Designing a nanobody against a DUF1801 domain-containing protein from Caulobacteraceae

Target sequence: MTDFAALRDALILRLRRAAPGMRTVGEGEGGVSLTSDWRSPLKPDAPMWFGGVRVGKAYVSYHLMPVYTHPALAAKISPALRRRMQGKSCFNFKAHDEALFDELEALTREGAALYGQPYPGG

Starting nanobody, numbered sequentially along the chain: QVQLQESGGGLVQPGGSLRLSCIASGRTSSIMDMGWFRQVPGKERTFVSGIYVEVGITYYVNSVKGRFTISRDRAKNTVYLQMNSLKPEDTAVYYCAASTFYSSRIYWGQGTQVTVSS

The predicted pose of the binder on its target:
Amino acid sequence: MTDFAALRDALILRLRRAAPGMRTVGEGEGGVSLTSDWRSPLKPDAPMWFGGVRVGKAYVSYHLMPVYTHPALAAKISPALRRRMQGKSCFNFKAHDEALFDELEALTREGAALYGQPYPGG
Amino acid sequence: QVQLQESGGGLVQPGGSLRLSCIASGRTSSIMDMGWFRQVPGKERTFVSGIYVEVGITYYVNSVKGRFTISRDRAKNTVYLQMNSLKPEDTAVYYCAASTFYSSRIYWGQGTQVTVSS
């Protein structure tokens, strides 16, 4: 069994320091989940998920909702980081990669700034 | 715009099951979450269940927890509501709903009747 605890902690550090305004809604050995001040019109008392880190069996995943919701941010994803993507908002890692983690942190900081603004009206 | 079309309503006996489907079309890439509301004549629509479509995080009103399960098929832009152990008080018109990241507007389907009676 590969020990992902150090990888998890490195990714959580990047996530938290890039998005200090987001709230923790789950935390433990399996990772962390963060929410924003944005609210779904369908359930206004439930904050919108921002992102997180999850430990899986085969990899540690980094989730960043802003790359799904903002195509201009998604367009900044490098080819190397895009090869780690699953779906539209999830990045999977089996090992530490300083350059990719630097890129994730920068994307997260920009995403946090976007989500730090009031929920956009139509 | 987003358009929603429900299916799967009908008449069922107490204790029975139904599966509702809702297909989204149009600008589906901007959808944040989808869900189900229900309405009994003379009352306001009330929330039943929702799902954040990209990540699959679900949420429910307490009265349906353990009996109803919401799920999605991202490739088909479809959400499902599996309704088990149905009770007469679940009788209502069920509406599919969606919200987007760019607006406070709620998009609604036309509704599908669910009737639970002997």

All structures and binding outcomes here are computed predictions, and none has been measured.

1. Q: Is the Tyr52→Met variant expected to keep, gain or lose binding to the target? A: It is likely to gain binding, and becomes the parent. In CDR2, Tyr52 only grazes target Ser40, Pro47 and Met48. Methionine packs against Met48, while binder Met32 gains contact with target Trp38. A flexible, nonpolar chain probably fits here more easily than a rigid ring.

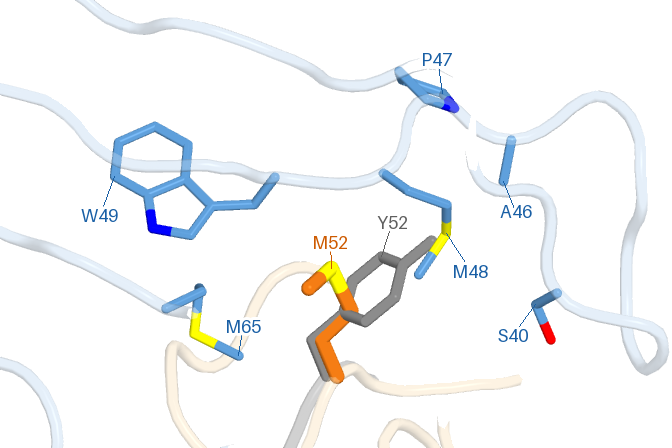
Tyr52→Met near target Ser40, Pro47 and Met48, with the old side chain gray, the new one orange and target residues blue. In every panel, a dashed line is a polar contact in that particular model; the text goes by what most predictions agree on, which may be fewer bonds.

2. Q: Is the Ser99→Thr variant predicted to be a stronger or weaker binder than the parent? A: Much weaker. Ser99, in CDR3, rests against target Pro41 and Leu42, and with threonine no reliable bound structure emerges. The hydroxyl survives, so the added methyl branch may be what fits poorly.

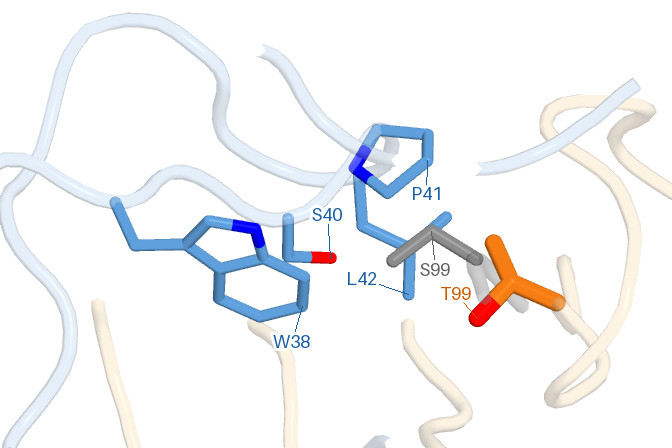
Ser99→Thr beside target Pro41 and Leu42.

3. Q: Would swapping the parent for the Met32→Val variant improve predicted binding? A: No, it is a setback. Met32, in CDR1, reaches both Trp38 and Thr69 of the target. Valine keeps only Trp38, presumably because it is too short to span the gap.

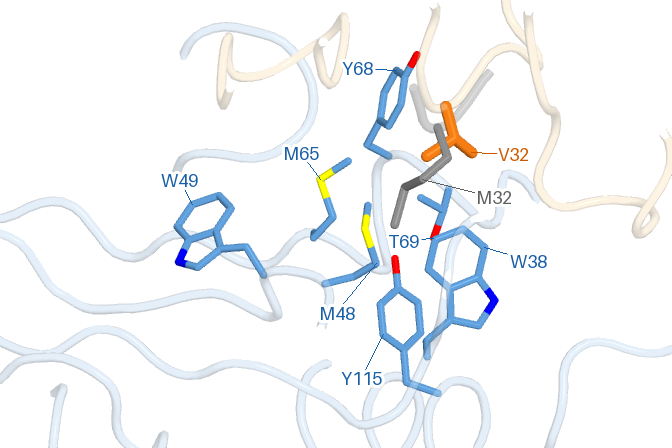
Met32→Val with target Trp38, Tyr68 and Thr69.

4. Q: What happens to predicted affinity when Tyr59→Trp is introduced? A: It falls. Tyr59, in CDR2, lies against target Lys43, whereas tryptophan meets Ala46 instead. The larger ring seems to make a poor trade along this target loop.

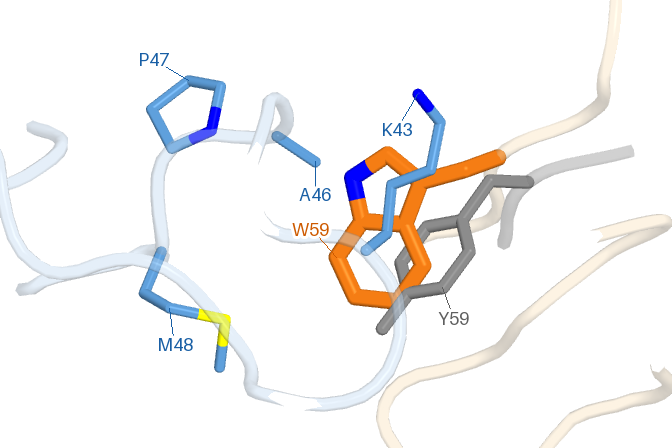
Tyr59→Trp near target Lys43 and Ala46.

5. Q: How would Ser99→Leu change the binder's modelled engagement with the target? A: It weakens engagement sharply. Serine's CDR3 contact with target Pro41 and Leu42 gives way to a complex that cannot be placed with confidence. Nonpolar neighbors evidently do not guarantee that a greasier side chain will fit.

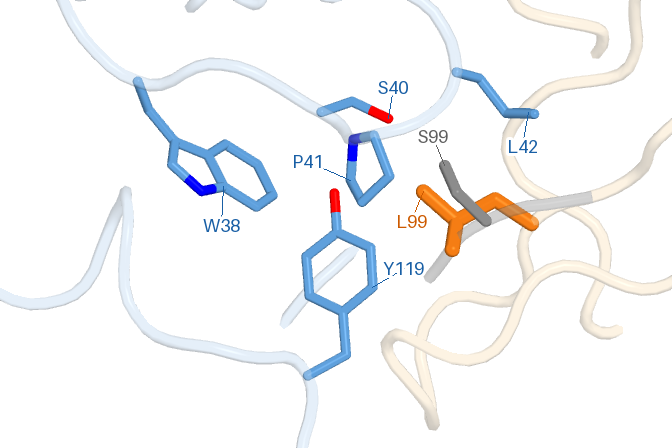
Ser99→Leu with target Trp38, Pro41 and Leu42.

6. Q: Should we expect the Asp33→Gly variant to keep, gain or lose binding? A: It is likely to lose a great deal. Asp33, in CDR1, hydrogen-bonds to target Ser40 and leans on Leu42. Glycine has no side chain for either job and yields no dependable pose, suggesting that this position anchors the binder.

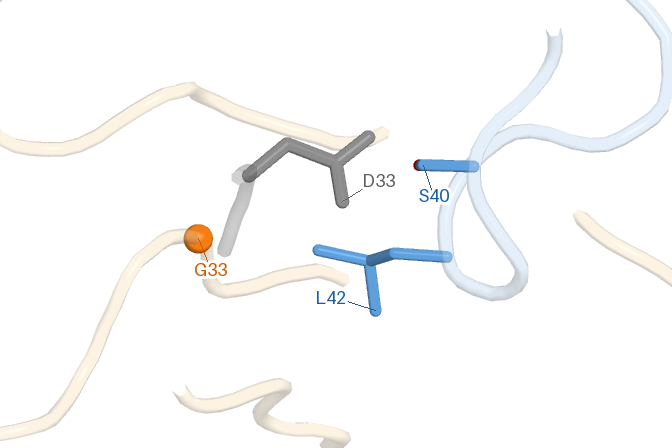
Asp33→Gly beside target Ser40 and Leu42.

7. Q: Is the Ile31→Asn variant a stronger or weaker binder than the parent in the prediction? A: Far weaker. Ile31, in CDR1, merely brushes target Tyr68, yet asparagine leaves the binding position uncertain. So light a contact cannot explain the loss; perhaps isoleucine helps shape its own loop.

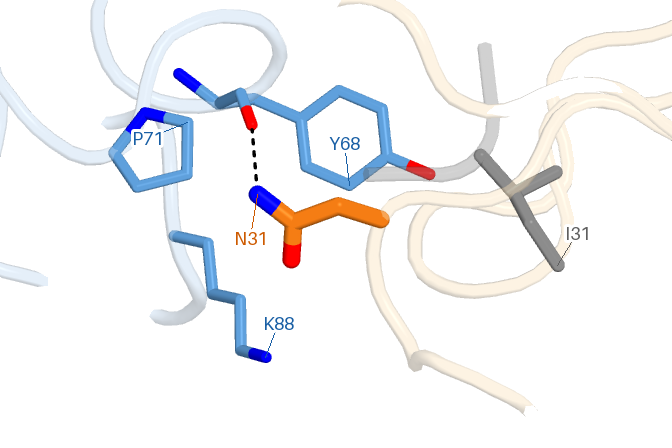
Ile31→Asn near target Tyr68, Pro71 and Lys88.

8. Q: Would replacing the parent with the Val55→Leu variant improve computed binding? A: No, it is a step back. Val55, in CDR2, hardly reaches target Met65, and the longer leucine packs against it. That closer contact does not account for the decline.

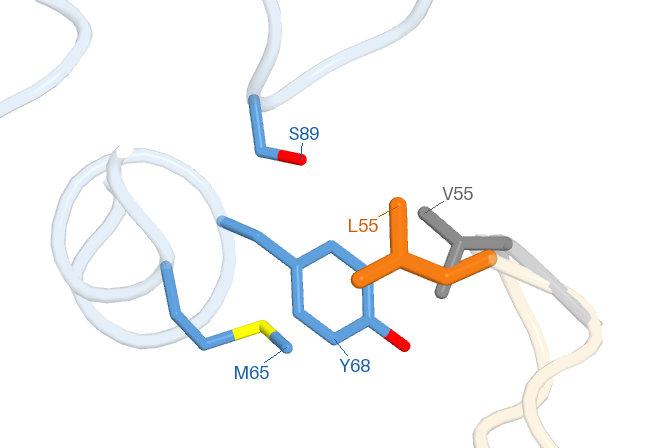
Val55→Leu near target Met65 and Tyr68, with the old binder laid onto the new pose.

9. Q: What happens to expected affinity with Ile31→Phe + Ser104→Phe? A: It drops. In CDR1, a faint contact with target Tyr68 becomes a hydrogen bond from the Phe31 backbone. In CDR3, Ser104 skims target Pro41, Tyr119 and Pro120, while Phe104 settles on Pro120. However, binder Met32 loses target Thr69, which may outweigh these gains. Neither mutation can be blamed individually.

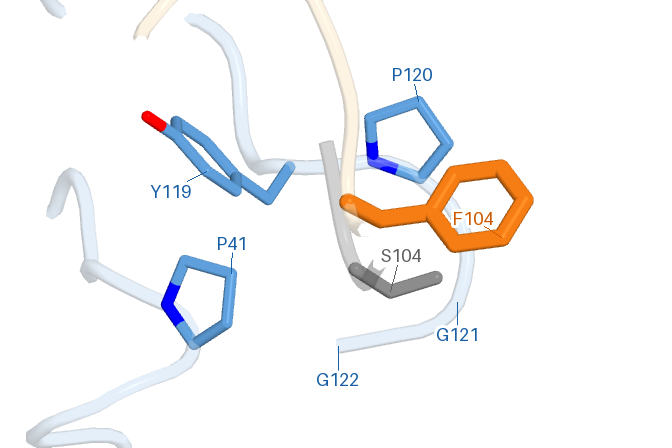
Ser104→Phe near target Pro41, Tyr119 and Pro120.

10. Q: How would Ile106→Thr alter predicted engagement? A: It weakens it greatly, leaving no convincing complex. Ile106, in CDR3, covers target Pro41 and Leu42. Threonine is smaller and brings a hydroxyl to these nonpolar side chains, which offer it no hydrogen-bond partner.

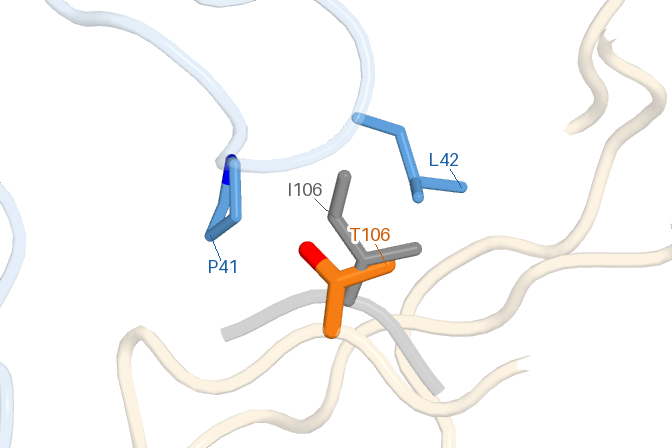
Ile106→Thr beside target Pro41 and Leu42.

11. Q: Is the Val53→Ser variant expected to keep, gain or lose binding? A: It is likely to lose binding. At this CDR2 position, valine and serine both make only glancing contact with target Tyr68, so the contacts leave the result unexplained.

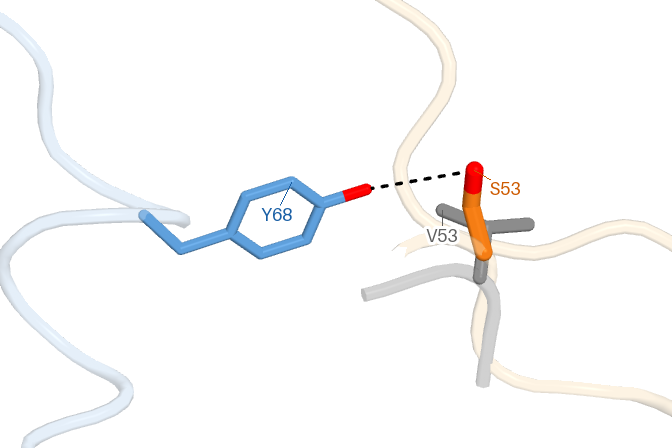
Val53→Ser near target Tyr68.

12. Q: Is the Ser99→Tyr + Phe101→Trp variant predicted to bind more strongly or more weakly than the parent? A: More weakly, although both CDR3 residues reach further. Tyr99 keeps target Pro41 and Leu42 and adds Trp38. Trp101 keeps target Thr69 and adds Pro71 and Tyr119, while binder Met32 picks up target Tyr115. These gains do not explain the decline, and the mutations' effects cannot be separated. Since a pose survives with tyrosine, size alone seems not to explain the threonine and leucine results at 99.

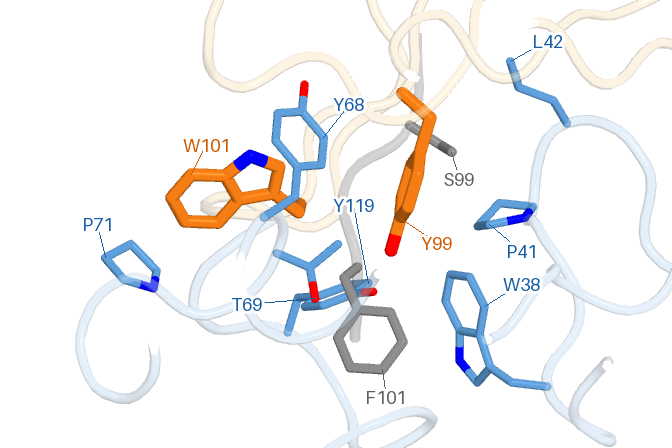
Ser99→Tyr + Phe101→Trp with target Trp38, Pro41, Leu42, Thr69, Pro71 and Tyr119.

13. Q: Would swapping the parent for the Asp33→Glu + Glu54→Gly variant improve predicted binding? A: Yes, greatly, and it becomes the parent. In CDR1, Glu33 keeps the hydrogen bond to target Ser40 and the packing on Leu42, and adds a hydrogen bond to Leu42's backbone. In CDR2, Glu54's packing on target Tyr68 is replaced by a hydrogen bond from the Gly54 backbone. Binder Met32 loses target Trp38, and binder Ile106 loses Pro41. The longer acid may reach deeper while glycine lets CDR2 come closer, but the credit belongs to the pair.

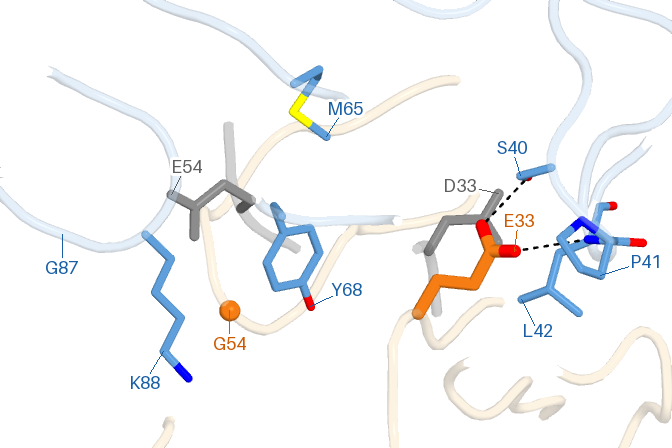
Asp33→Glu + Glu54→Gly with target Ser40, Leu42 and Tyr68.

14. Q: What happens to predicted affinity when Gly54→Asp + Tyr102→Glu is introduced? A: It falls steeply. In CDR2, Asp54 retains the backbone hydrogen bond to target Tyr68, packs on Tyr68 and Lys88, and forms a salt bridge with Lys88. In CDR3, Tyr102 had rested on target Pro71, hydrogen-bonded to the backbone of Ala72 and used its own backbone to bond to Tyr119. Glu102 holds no lasting contact. Losing the tyrosine is the likelier cause, though neither mutation is tested alone.

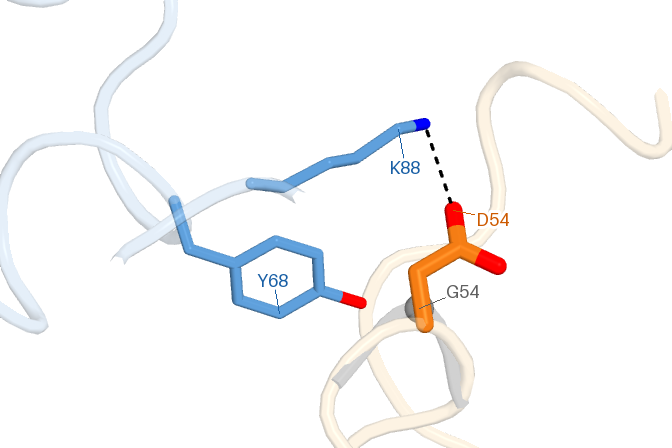
Gly54→Asp beside target Tyr68 and Lys88.

15. Q: How would Ile106→Val change modelled engagement? A: It strengthens it, and this variant becomes the parent. In CDR3, Ile106 now touches only target Leu42, whereas valine packs on both Pro41 and Leu42. Binder Phe47, in the framework, moves from target Lys43 to Pro44 and Asp45. Binder Met52 loses target Met48, and binder Tyr59 loses Lys43. A smaller side chain may let the target loop reseat. Valine has threonine's shape, so trial 10's loss probably reflects polarity, although the parents differ.

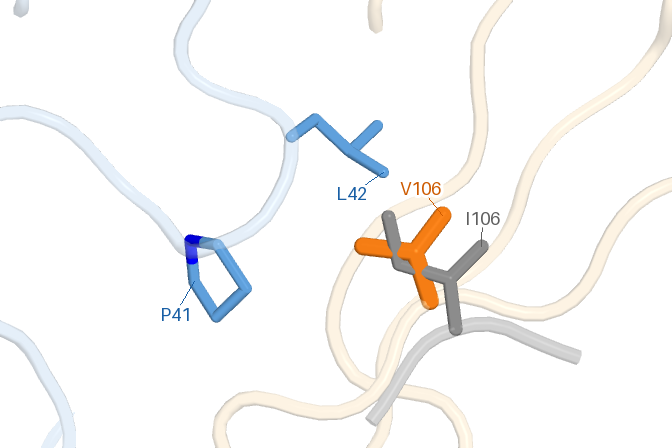
Ile106→Val beside target Pro41 and Leu42.

16. Q: Is the Tyr59→Leu variant expected to keep, gain or lose binding? A: It is likely to lose binding. In this parent's CDR2, Tyr59 lies on target Pro47 and Met48, but leucine meets Lys43. Binder Phe47 returns from target Pro44 and Asp45 to Lys43, and binder Met32 loses Pro41. Binder Met52 and Ala97 gain target Met48 and Leu42, respectively, apparently without compensating. With tryptophan also faring worse, tyrosine seems the best fit of those tried.

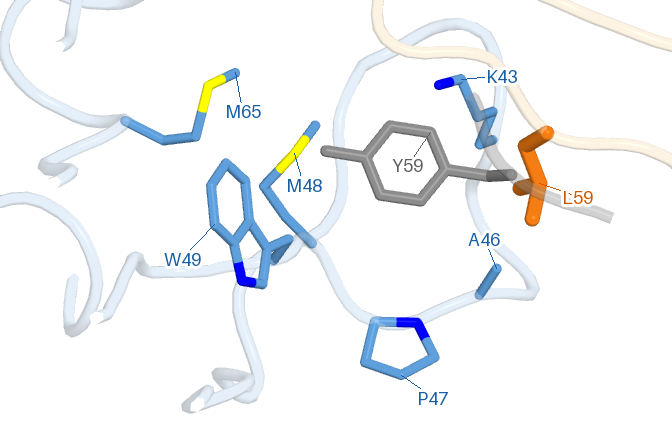
Tyr59→Leu near target Lys43, Pro47 and Met48.

17. Q: Is the Met34→Leu + Ala97→His variant predicted to be stronger or weaker than the parent? A: Much weaker, with no trustworthy pose. Met34 in CDR1 and Ala97 in CDR3 each only skim target Leu42. Histidine could crowd that residue, or leucine could disturb the nanobody's core, but this trial cannot tell us which.

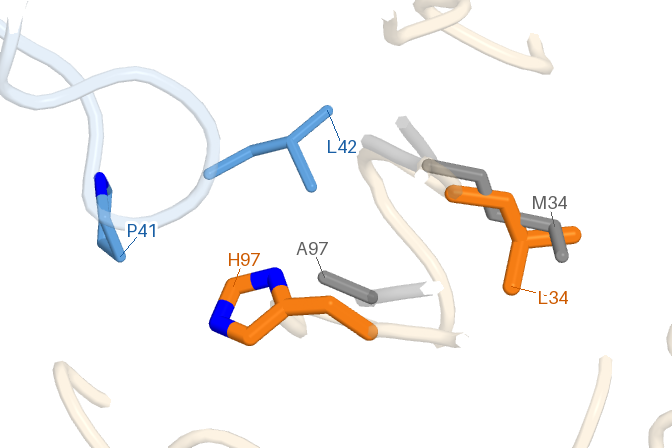
Met34→Leu + Ala97→His near target Pro41 and Leu42.

The best design overall comes from trial 15 and carries Asp33→Glu + Tyr52→Met + Glu54→Gly + Ile106→Val. Its interface is modelled with confidence, and it is predicted to bind far better than the starting nanobody.

Final sequence: QVQLQESGGGLVQPGGSLRLSCIASGRTSSIMEMGWFRQVPGKERTFVSGIMVGVGITYYVNSVKGRFTISRDRAKNTVYLQMNSLKPEDTAVYYCAASTFYSSRVYWGQGTQVTVSS

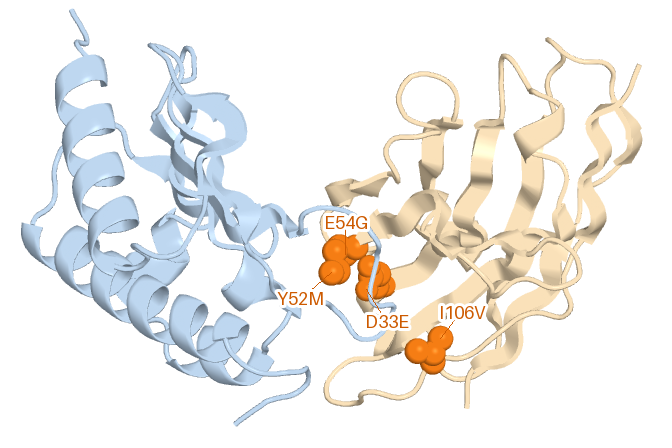
The final complex, with the target pale blue, the binder pale orange and the side chains that differ from the start as orange spheres.

For the target loop bearing Ser40, Pro41 and Leu42, the predictions favor a hydrogen-bonding acid at binder position 33, serine at 99 and a compact nonpolar valine at 106, with binder Phe37 also covering Leu42. Further along the target, Pro44 and Asp45 meet binder Phe47, Pro47 and Met48 meet Tyr59, and Trp49 meets Ile57.

For the helical surface around target Met65, Tyr68, Thr69 and Pro71, they favor flexible methionines at binder positions 32 and 52, valine at 55, and glycine at 54, tested together with Glu33. The binder's aromatic Phe101 and Tyr102 both rest on target Pro71 and appear worth keeping.

The predictions argue against removing the side chain at binder position 33, shortening 32, placing threonine or leucine at 99, replacing Tyr59 with tryptophan or leucine, and making 31, 53 or 106 polar. Added bulk repeatedly makes new contacts without improving predicted binding, so a close fit appears to matter more to this target than a larger footprint.